# Mutational analysis of a minibinder against thiamine-phosphate synthase

The target is thiamine-phosphate synthase from *Mycolicibacterium vanbaalenii*.

Target sequence: MRESRKLDSAALYLCTDARRERGDLAEFADAALAGGVDIIQLRDKGSAGEQRFGPLEAREEIEVLATLADAARRHGALFAVNDRADIALAADADVLHLGQDDLPLTVARRIVGDRIVGRSTHDLDQVRAAVGEDVNYFCVGPCWPTPTKPGRPAPGLDLIRATAALGTDKPWFAIGGIDAERLPEVLDAGARRVVVVRAITAADDPGAAAQRLAGMLSAAG

Starting binder sequence: MNFTEEEQRLYNYYKMFMSGPGGLYKELKSEGKSEEESARLFIEAVITGNVDELLAELFEGNSDLYDDYDIIYDNFMDIKEEYKKQ

Computed backbone of the complex, before any changes:
């Protein structure tokens, strides 16, 4: 399995858009990775940049992916592509991440081979399925928002607690609304690895934000 | 309806949420409000309100959107910040 040792030790997973409206992707990625990000994923679909400028054109997408891949390589981190197995292969990504409605795993494996594959999960049935399928890790969430009423279906921290109670050896990451203020609750629920977005992408100092989060994760660990 | 660019982005979310199982803005429409009135109340709720509380109401029972929570949250926060600059 490609790069499985790095996945085993990964705790801080960052999703970022292309930052076209800011024009600072290379500097941003370098700072965040230097701060302790272990996995960096491009996720531009639905971003403010996509809304303002349209979907990334093929040439721009290649440049963005190359920028992130180069930054991840310089820092010994993993580089992830969301959704598109063909793009993951073409960019020589370390990781392909799949949601529930994305390409079936068997098809994705034919394309990406033994690369790391991750799966999003949003309820306990999906968590159990991910534990048993040929994915290398899964994400569990969103941790926020919390359920509006007792007993209503919502993931939240109860899903994190239920996942931790399974005792699986497969790596898993809590996701959804996580920042430094909320991280203690996520750790108390039993997670030891997290995905963040705005906690780093919106920070004035992405490197310091990543360093703070990485430090909190390491201390719990 | 004459929406600013920021308001139009939120109106697109309003339409998305109105098609789901969540009841908040469906209740407002049941009070006889026009689509424009309901959309403007939604827009105002995002601009002035607590985004986590709003999303808790909007996502209730709408599991199709769970993968998109961080993206929707980020967009709401970006729109709020752009609105404040005006």
């Amino acid at each position: 399995m490609r790069e499985s040792r790095k996945l085993d030790s990964a705790a801080l997973y960052l999703c970022t858009d292309a930052r076209r409206e800011r024009g600072d992707l290379a500097e941003f990625a370098d700072a965040a990775l230097a701060g302790g990000v272990d996995i960096i994923q491009l996720r531009d679909k639905g971003s403010a940049g996509e809304q303002r400028f349209g979907p990334l054109e093929a040439r721009e997408e290649i440049e963005v992916l190359a920028t992130l891949a180069d930054a991840a390589r310089r820092h010994g981190a993993l580089f992830a592509v969301n959704d598109r197995a063909d793009i993951a292969l073409a960019a020589d990504a370390d990781v392909l991440h799949l949601g529930q409605d994305d390409l079936p795993l068997t098809v994705a494996r034919r394309i990406v081979g033994d690369r790391i594959v991750g799966r999003s999960t949003h309820d306990l049935d999906q968590v159990r399925a991910a534990v048993g399928e040929d994915v290398n890790y899964f994400c569990v969430g969103p941790c926020w928002p919390t359920p509006t009423k007792p007993g209503r279906p919502a993931p939240g921290l109860d899903l994190i607690r239920a996942t931790a109670a399974l005792g699986t050896d497969k790596p898993w990451f809590a996701i959804g609304g996580i920042d430094a203020e909320r991280l203690p609750e996520v750790l108390d629920a039993g997670a030891r690895r997290v995905v963040v977005v705005r906690a780093i992408t919106a920070a004035d100092d992405p490197g310091a934000a990543a360093q703070r989060l990485a430090g909190m994760l390491s201390a719990a660990g | 309806m004459n929406f600013t660019e920021e308001e139009q982005r939120l109106y697109n979310y309003y339409k998305m949420f109105m098609s789901g199982p969540g009841g908040l803005y469906k209740e407002l429409k049941s009070e006889g409000k026009s689509e424009e009135e309901s959309a403007r109340l939604f827009i105002e709720a995002v601009i002035t309100g607590n985004v986590d509380e709003l999303l808790a109401e909007l996502f209730e029972g709408n599991s199709d959107l769970y993968d998109d929570y961080d993206i929707i949250y980020d967009n709401f926060m970006d729109i709020k910040e752009e609105y404040k600059k005006q």

All structures, and all effects of mutations on binding, are computed rather than measured.

## 1. Mutant Y66F + D70W + E82D

Binder Y66 rests against target H122, P142 and P155. D70 touches target G176 and V197 and hydrogen-bonds to the G177 backbone, while E82 pairs with target R52. The mutant underperforms the starting design in silico and is discarded. Its placement is uncertain, but tryptophan probably fits poorly where a small carboxylate meets the backbone.

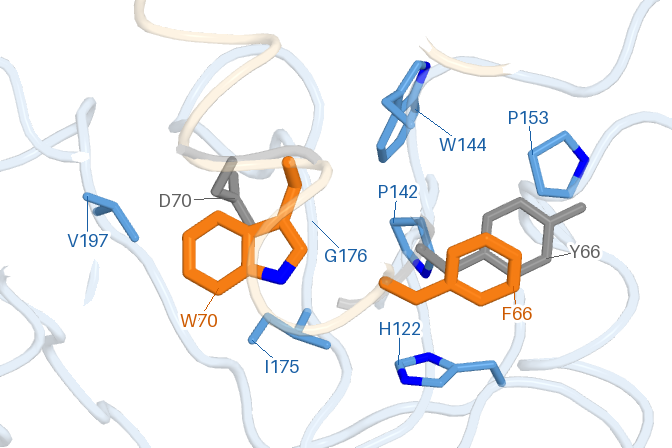
D70W and Y66F near target H122, P142, G176 and V197, with old side chains gray, new ones orange and target residues blue. These views use one predicted model apiece and draw its polar contacts as dashes; the discussion ignores those that don't recur across predictions.

## 2. Mutant I71Y + Y73D + E82W

In the starting binder, I71 contacts target R43 and G46, Y73 lies against target R198, and E82 forms a salt bridge with target R52. Predicted affinity decreases sharply, so the starting design stays. No reliable complex emerges. Added bulk at position 71 or lost contacts with the target arginines could contribute.

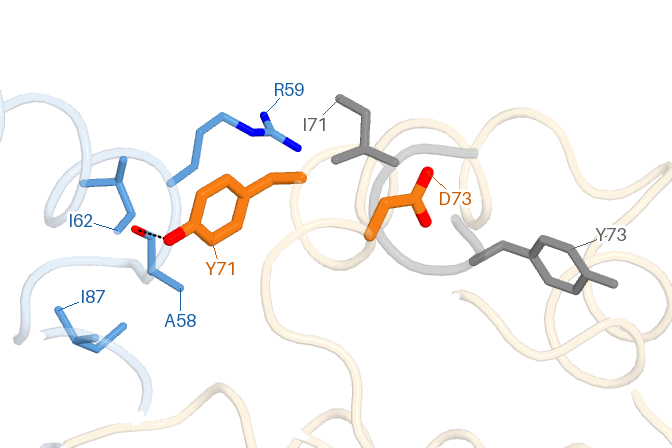
I71Y and Y73D with target A58, R59, I62 and I87, the old binder superimposed on the new pose.

## 3. Mutant Y69V + D74W + M77K + D78H

Binder Y69 nestles among target P142, W144, P145 and G176. D74, M77 and D78 all meet target R198, the last through a salt bridge. This mutant is predicted to bind far worse than the start and is dropped. Its contacts cannot be trusted, but valine may underfill the tyrosine site, and replacing two acids while adding lysine should disfavor a nearby arginine.

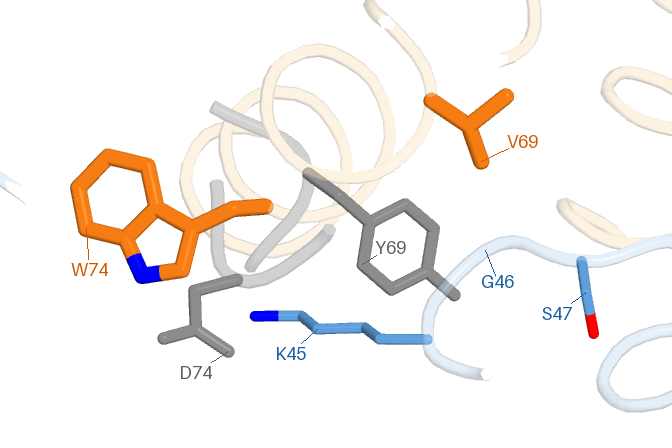
Y69V and D74W with target K45, G46 and S47, the old binder overlaid on the new pose.

## 4. Mutant E60Y + Y66V + Y73W

Binder E60 pairs with target R152, Y66 contacts target H122, P142 and P155, and Y73 touches target R198. The mutant comes out behind the start in the prediction and is not kept. Its binding mode is unresolved. A short valine plausibly cannot replace tyrosine's broad contact with the histidine and proline rings.

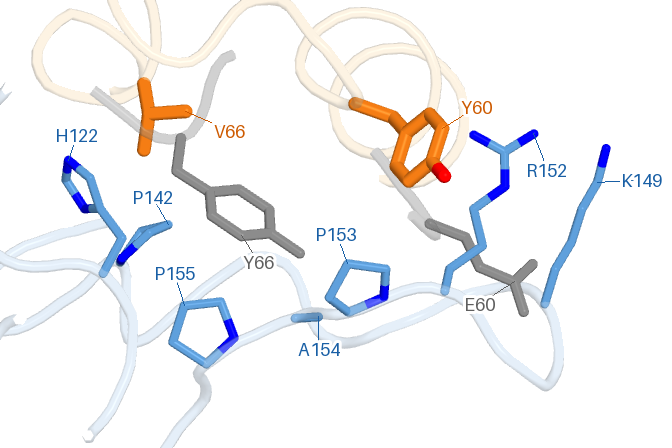
Y66V and E60Y beside target H122, P142, R152 and P155.

## 5. Mutant R9K + Y66V + D67R

Binder R9 lies near the similarly charged target R52, and Y66 occupies the histidine and proline patch. D67 hydrogen-bonds to target S120 and H122 and makes a backbone hydrogen bond with target R43. The mutant underperforms the start by a wide margin in silico and is set aside. No dependable pose results, perhaps because a long, positive arginine cannot reproduce aspartate's hydrogen bonds.

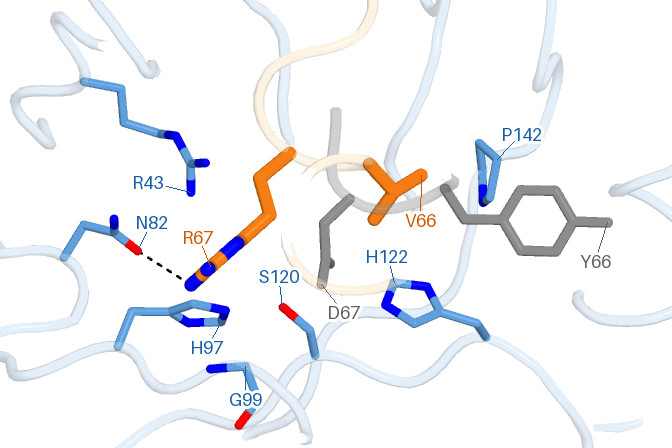
D67R and Y66V with target R43, S120, H122 and P142.

## 6. Mutant Y66M + D68Q + N75T + E82Y

Binder Y66 sits against target H122, P142 and P155, while D68 and E82 pair with target R43 and R52, respectively. N75 hydrogen-bonds to the target G46 backbone. Predicted affinity decreases, leaving the start as the best design so far. The new contacts are uncertain, though giving up an aromatic contact and two salt bridges could explain the decline.

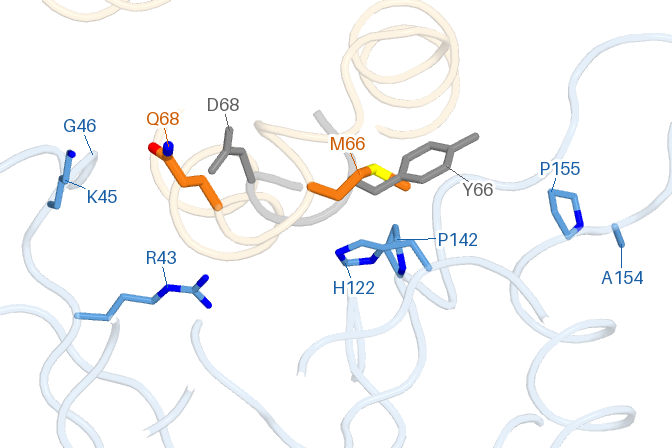
Y66M and D68Q near target R43, K45, H122 and P142.

## 7. Mutant G23A + D74S + N75Q + M77I

Binder G23 has no persistent target contact, D74 and M77 touch target R198, and N75 bonds to the target G46 backbone. The mutant comes out far ahead of the start in the prediction, and all four mutations are carried forward.

S74 adds hydrogen bonds to target R198, I77 maintains packing against that arginine, and Q75 rests on target A48. A small hydroxyl side chain may let the arginine settle closer, while A23 may stabilize its helix. No single mutation can be credited.

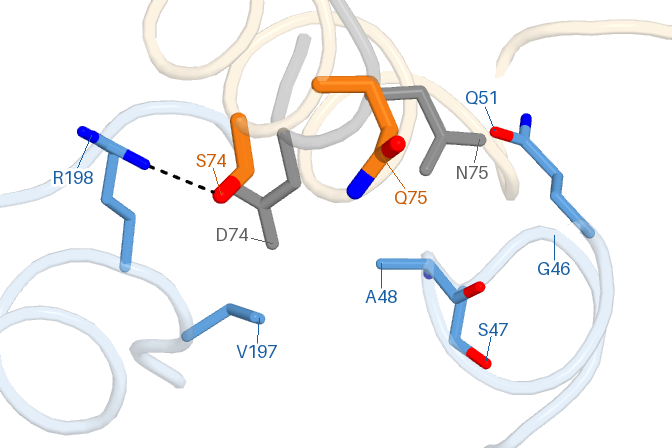
N75Q and D74S with target G46, A48 and R198.

## 8. Mutant K33L + F59E + E60K + Q75N

Binder K33 makes no lasting target contact, F59 grazes target P145, and Q75 touches target A48. E60 hydrogen-bonds to target T148 and pairs with target R152. The mutant is predicted to bind much worse than the best design so far and is discarded. It cannot be placed reliably. Repulsion between K60 and target R152 is plausible, as is lost packing at positions 59 and 75.

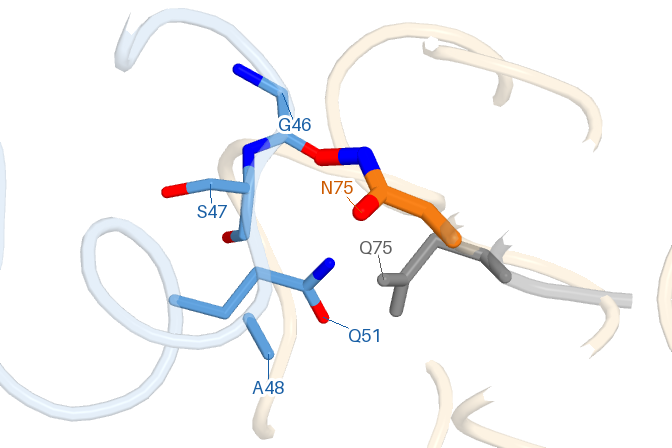
Q75N beside target G46, S47, A48 and Q51.

## 9. Mutant S19K + K26D + F59L

Binder S19 and K26 lack stable target contacts, and F59 only brushes target P145. Predicted affinity is essentially unchanged, so the best design so far stands. L59 packs against that proline, suggesting that an aliphatic side chain serves here too. Contacts gained elsewhere with target T148 and P153 may offset those lost with target R43 and G176.

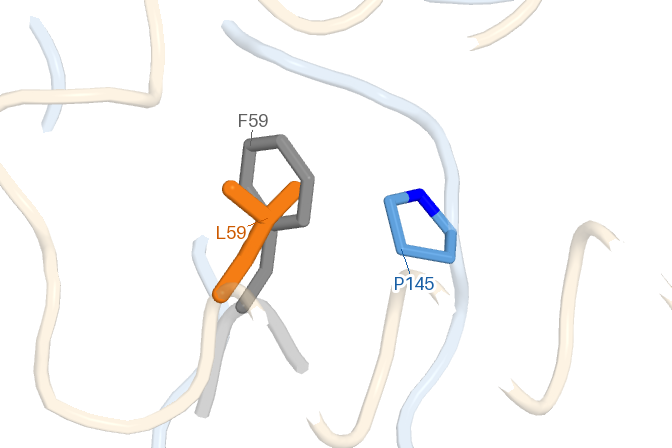
F59L next to target P145.

## 10. Mutant S19K + P21H + K26D

Binder loop residues S19 and P21 and helical K26 make no consistent contact with the target. The mutant slightly outperforms the best design so far in silico, and all three mutations are retained. The new residues also lack such contacts, so the interface does not explain the gain. Comparison with mutant 9 hints at P21H, but the two also differ at position 59.

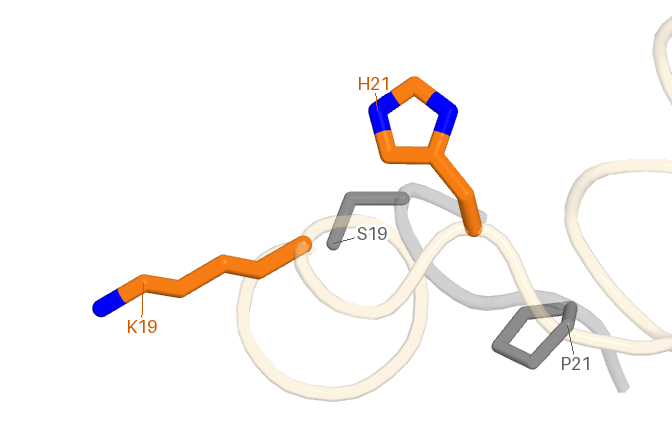
S19K and P21H, with no target residue near enough to draw.

## 11. Mutant E60Y + D68E + D78E

Binder E60, D68 and D78 form salt bridges with target R152, R43 and R198, respectively. The mutant comes out about level with the best design so far in the prediction and is not adopted.

Y60 lies against target R152 and P153, E68 keeps its bridge and touches target K45, and E78 disengages. Binder E57 now pairs with target R152 and bonds to T148, which may compensate for the lost bridges. This tolerance suggests that E60Y was not the main liability in mutant 4.

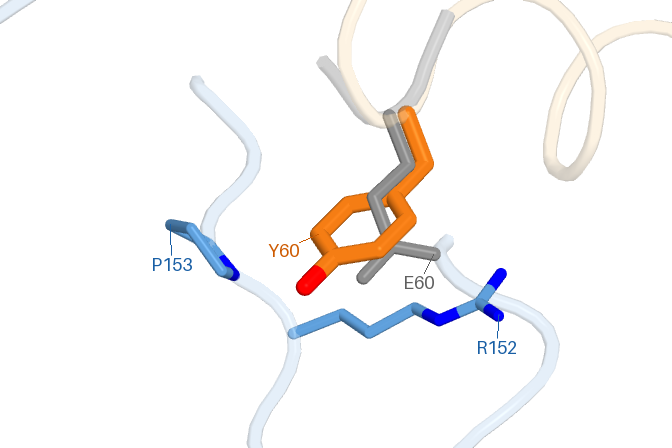
E60Y beside target R152 and P153.

## 12. Mutant S38I + N50D + F76L

Binder S38 and F76 lie in helices and N50 in a loop, none in steady contact with the target. Predicted affinity increases, and the mutant becomes the best design so far. The replacements likewise stay out of contact, although binder Y13 gains packing with target G46 and Y69 loses it with target P142. Altered packing within the binder might be responsible, but the contacts give no clear explanation.

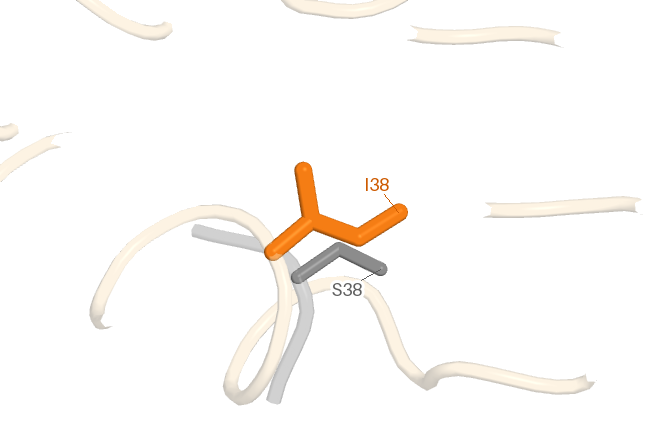
S38I, with no target residue within drawing range.

## 13. Mutant S74E + Q75M + I77Q

Binder S74 hydrogen-bonds to target R198, I77 leans on the same arginine, and Q75 contacts target S47 and A48. The mutant falls far behind the best design so far in the prediction and is dropped. Its pose is unreliable. Together with mutant 7, this suggests that close fit around target R198 matters more than added negative charge, although position 74 never changes alone.

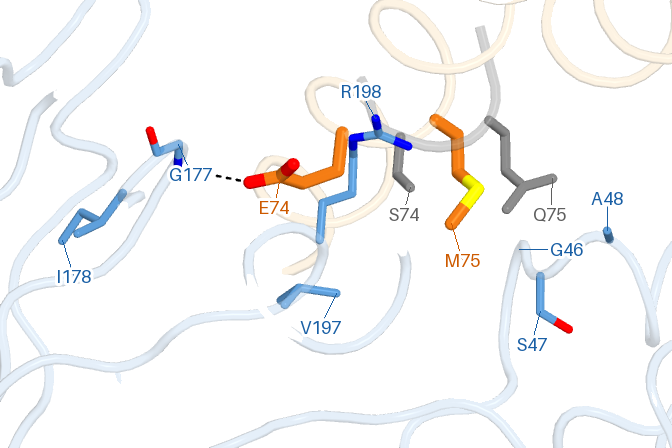
S74E and Q75M with target S47, A48, V197 and R198.

## 14. Mutant D26S + F59L + Y73E

Binder D26 has no regular target partner, F59 contacts target P145, and Y73 rests on target R198. The mutant is predicted to bind about as well as the best design so far, which is retained. L59 preserves the proline contact, E73 forms a salt bridge with target R182, and Y69 regains target P142. The bridge may balance the lost aromatic packing, so an acid at position 73 need not be what hurt mutant 2.

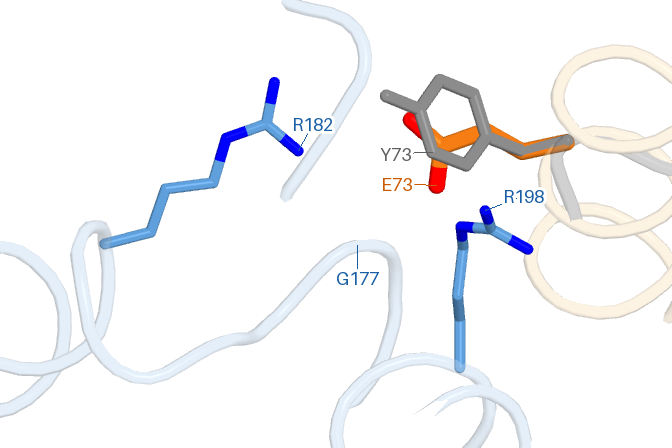
Y73E near target G177, R182 and R198.

## Final design and the target's preferences

Mutant 12 is the best overall, carrying S19K + P21H + G23A + K26D + S38I + N50D + D74S + N75Q + F76L + M77I. It is predicted to bind far better than the start, with a confidently modelled interface.

Final binder sequence: MNFTEEEQRLYNYYKMFMKGHGALYDELKSEGKSEEEIARLFIEAVITGDVDELLAELFEGNSDLYDDYDIIYSQLIDIKEEYKKQ

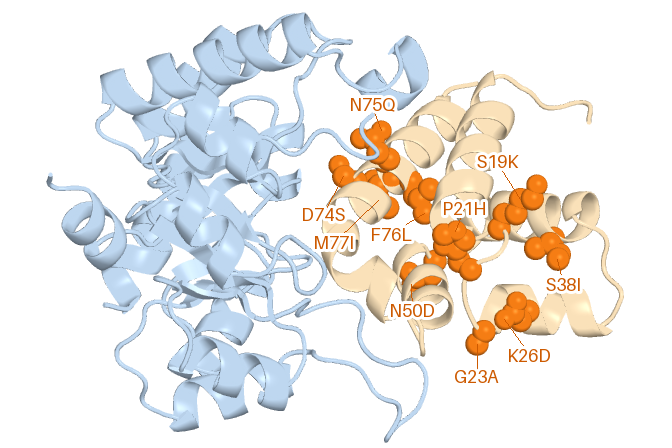
The final complex, with the target pale blue, the binder pale orange and side chains that differ from the start as orange spheres.

The predictions favor an interface carried mainly by the binder's last helix. Aromatic Y66 covers target H122, P142 and P155, and aromatic Y69 covers target W144 and P145. Short acids supply hydrogen bonds, from D67 to target S120 and H122 and from D70 to the target G177 backbone. Small, polar S74 and hydrophobic I77 suit target R198, alongside the longer polar Q75 against target S47 and A48. Binder acids D52, E60, D68 and D78 complement target R182, R152, K45 and R198, respectively.

In the combinations tried, the binder tolerates leucine at 59, tyrosine at 60 and glutamate at 68, 73 or 78. The predictions disfavor mutants that shrink Y66 or Y69, add bulk at 70, 71 or 74, or place positive charge at 60, 67 or 77. Because every mutant combines several mutations, these preferences for individual positions remain inferences.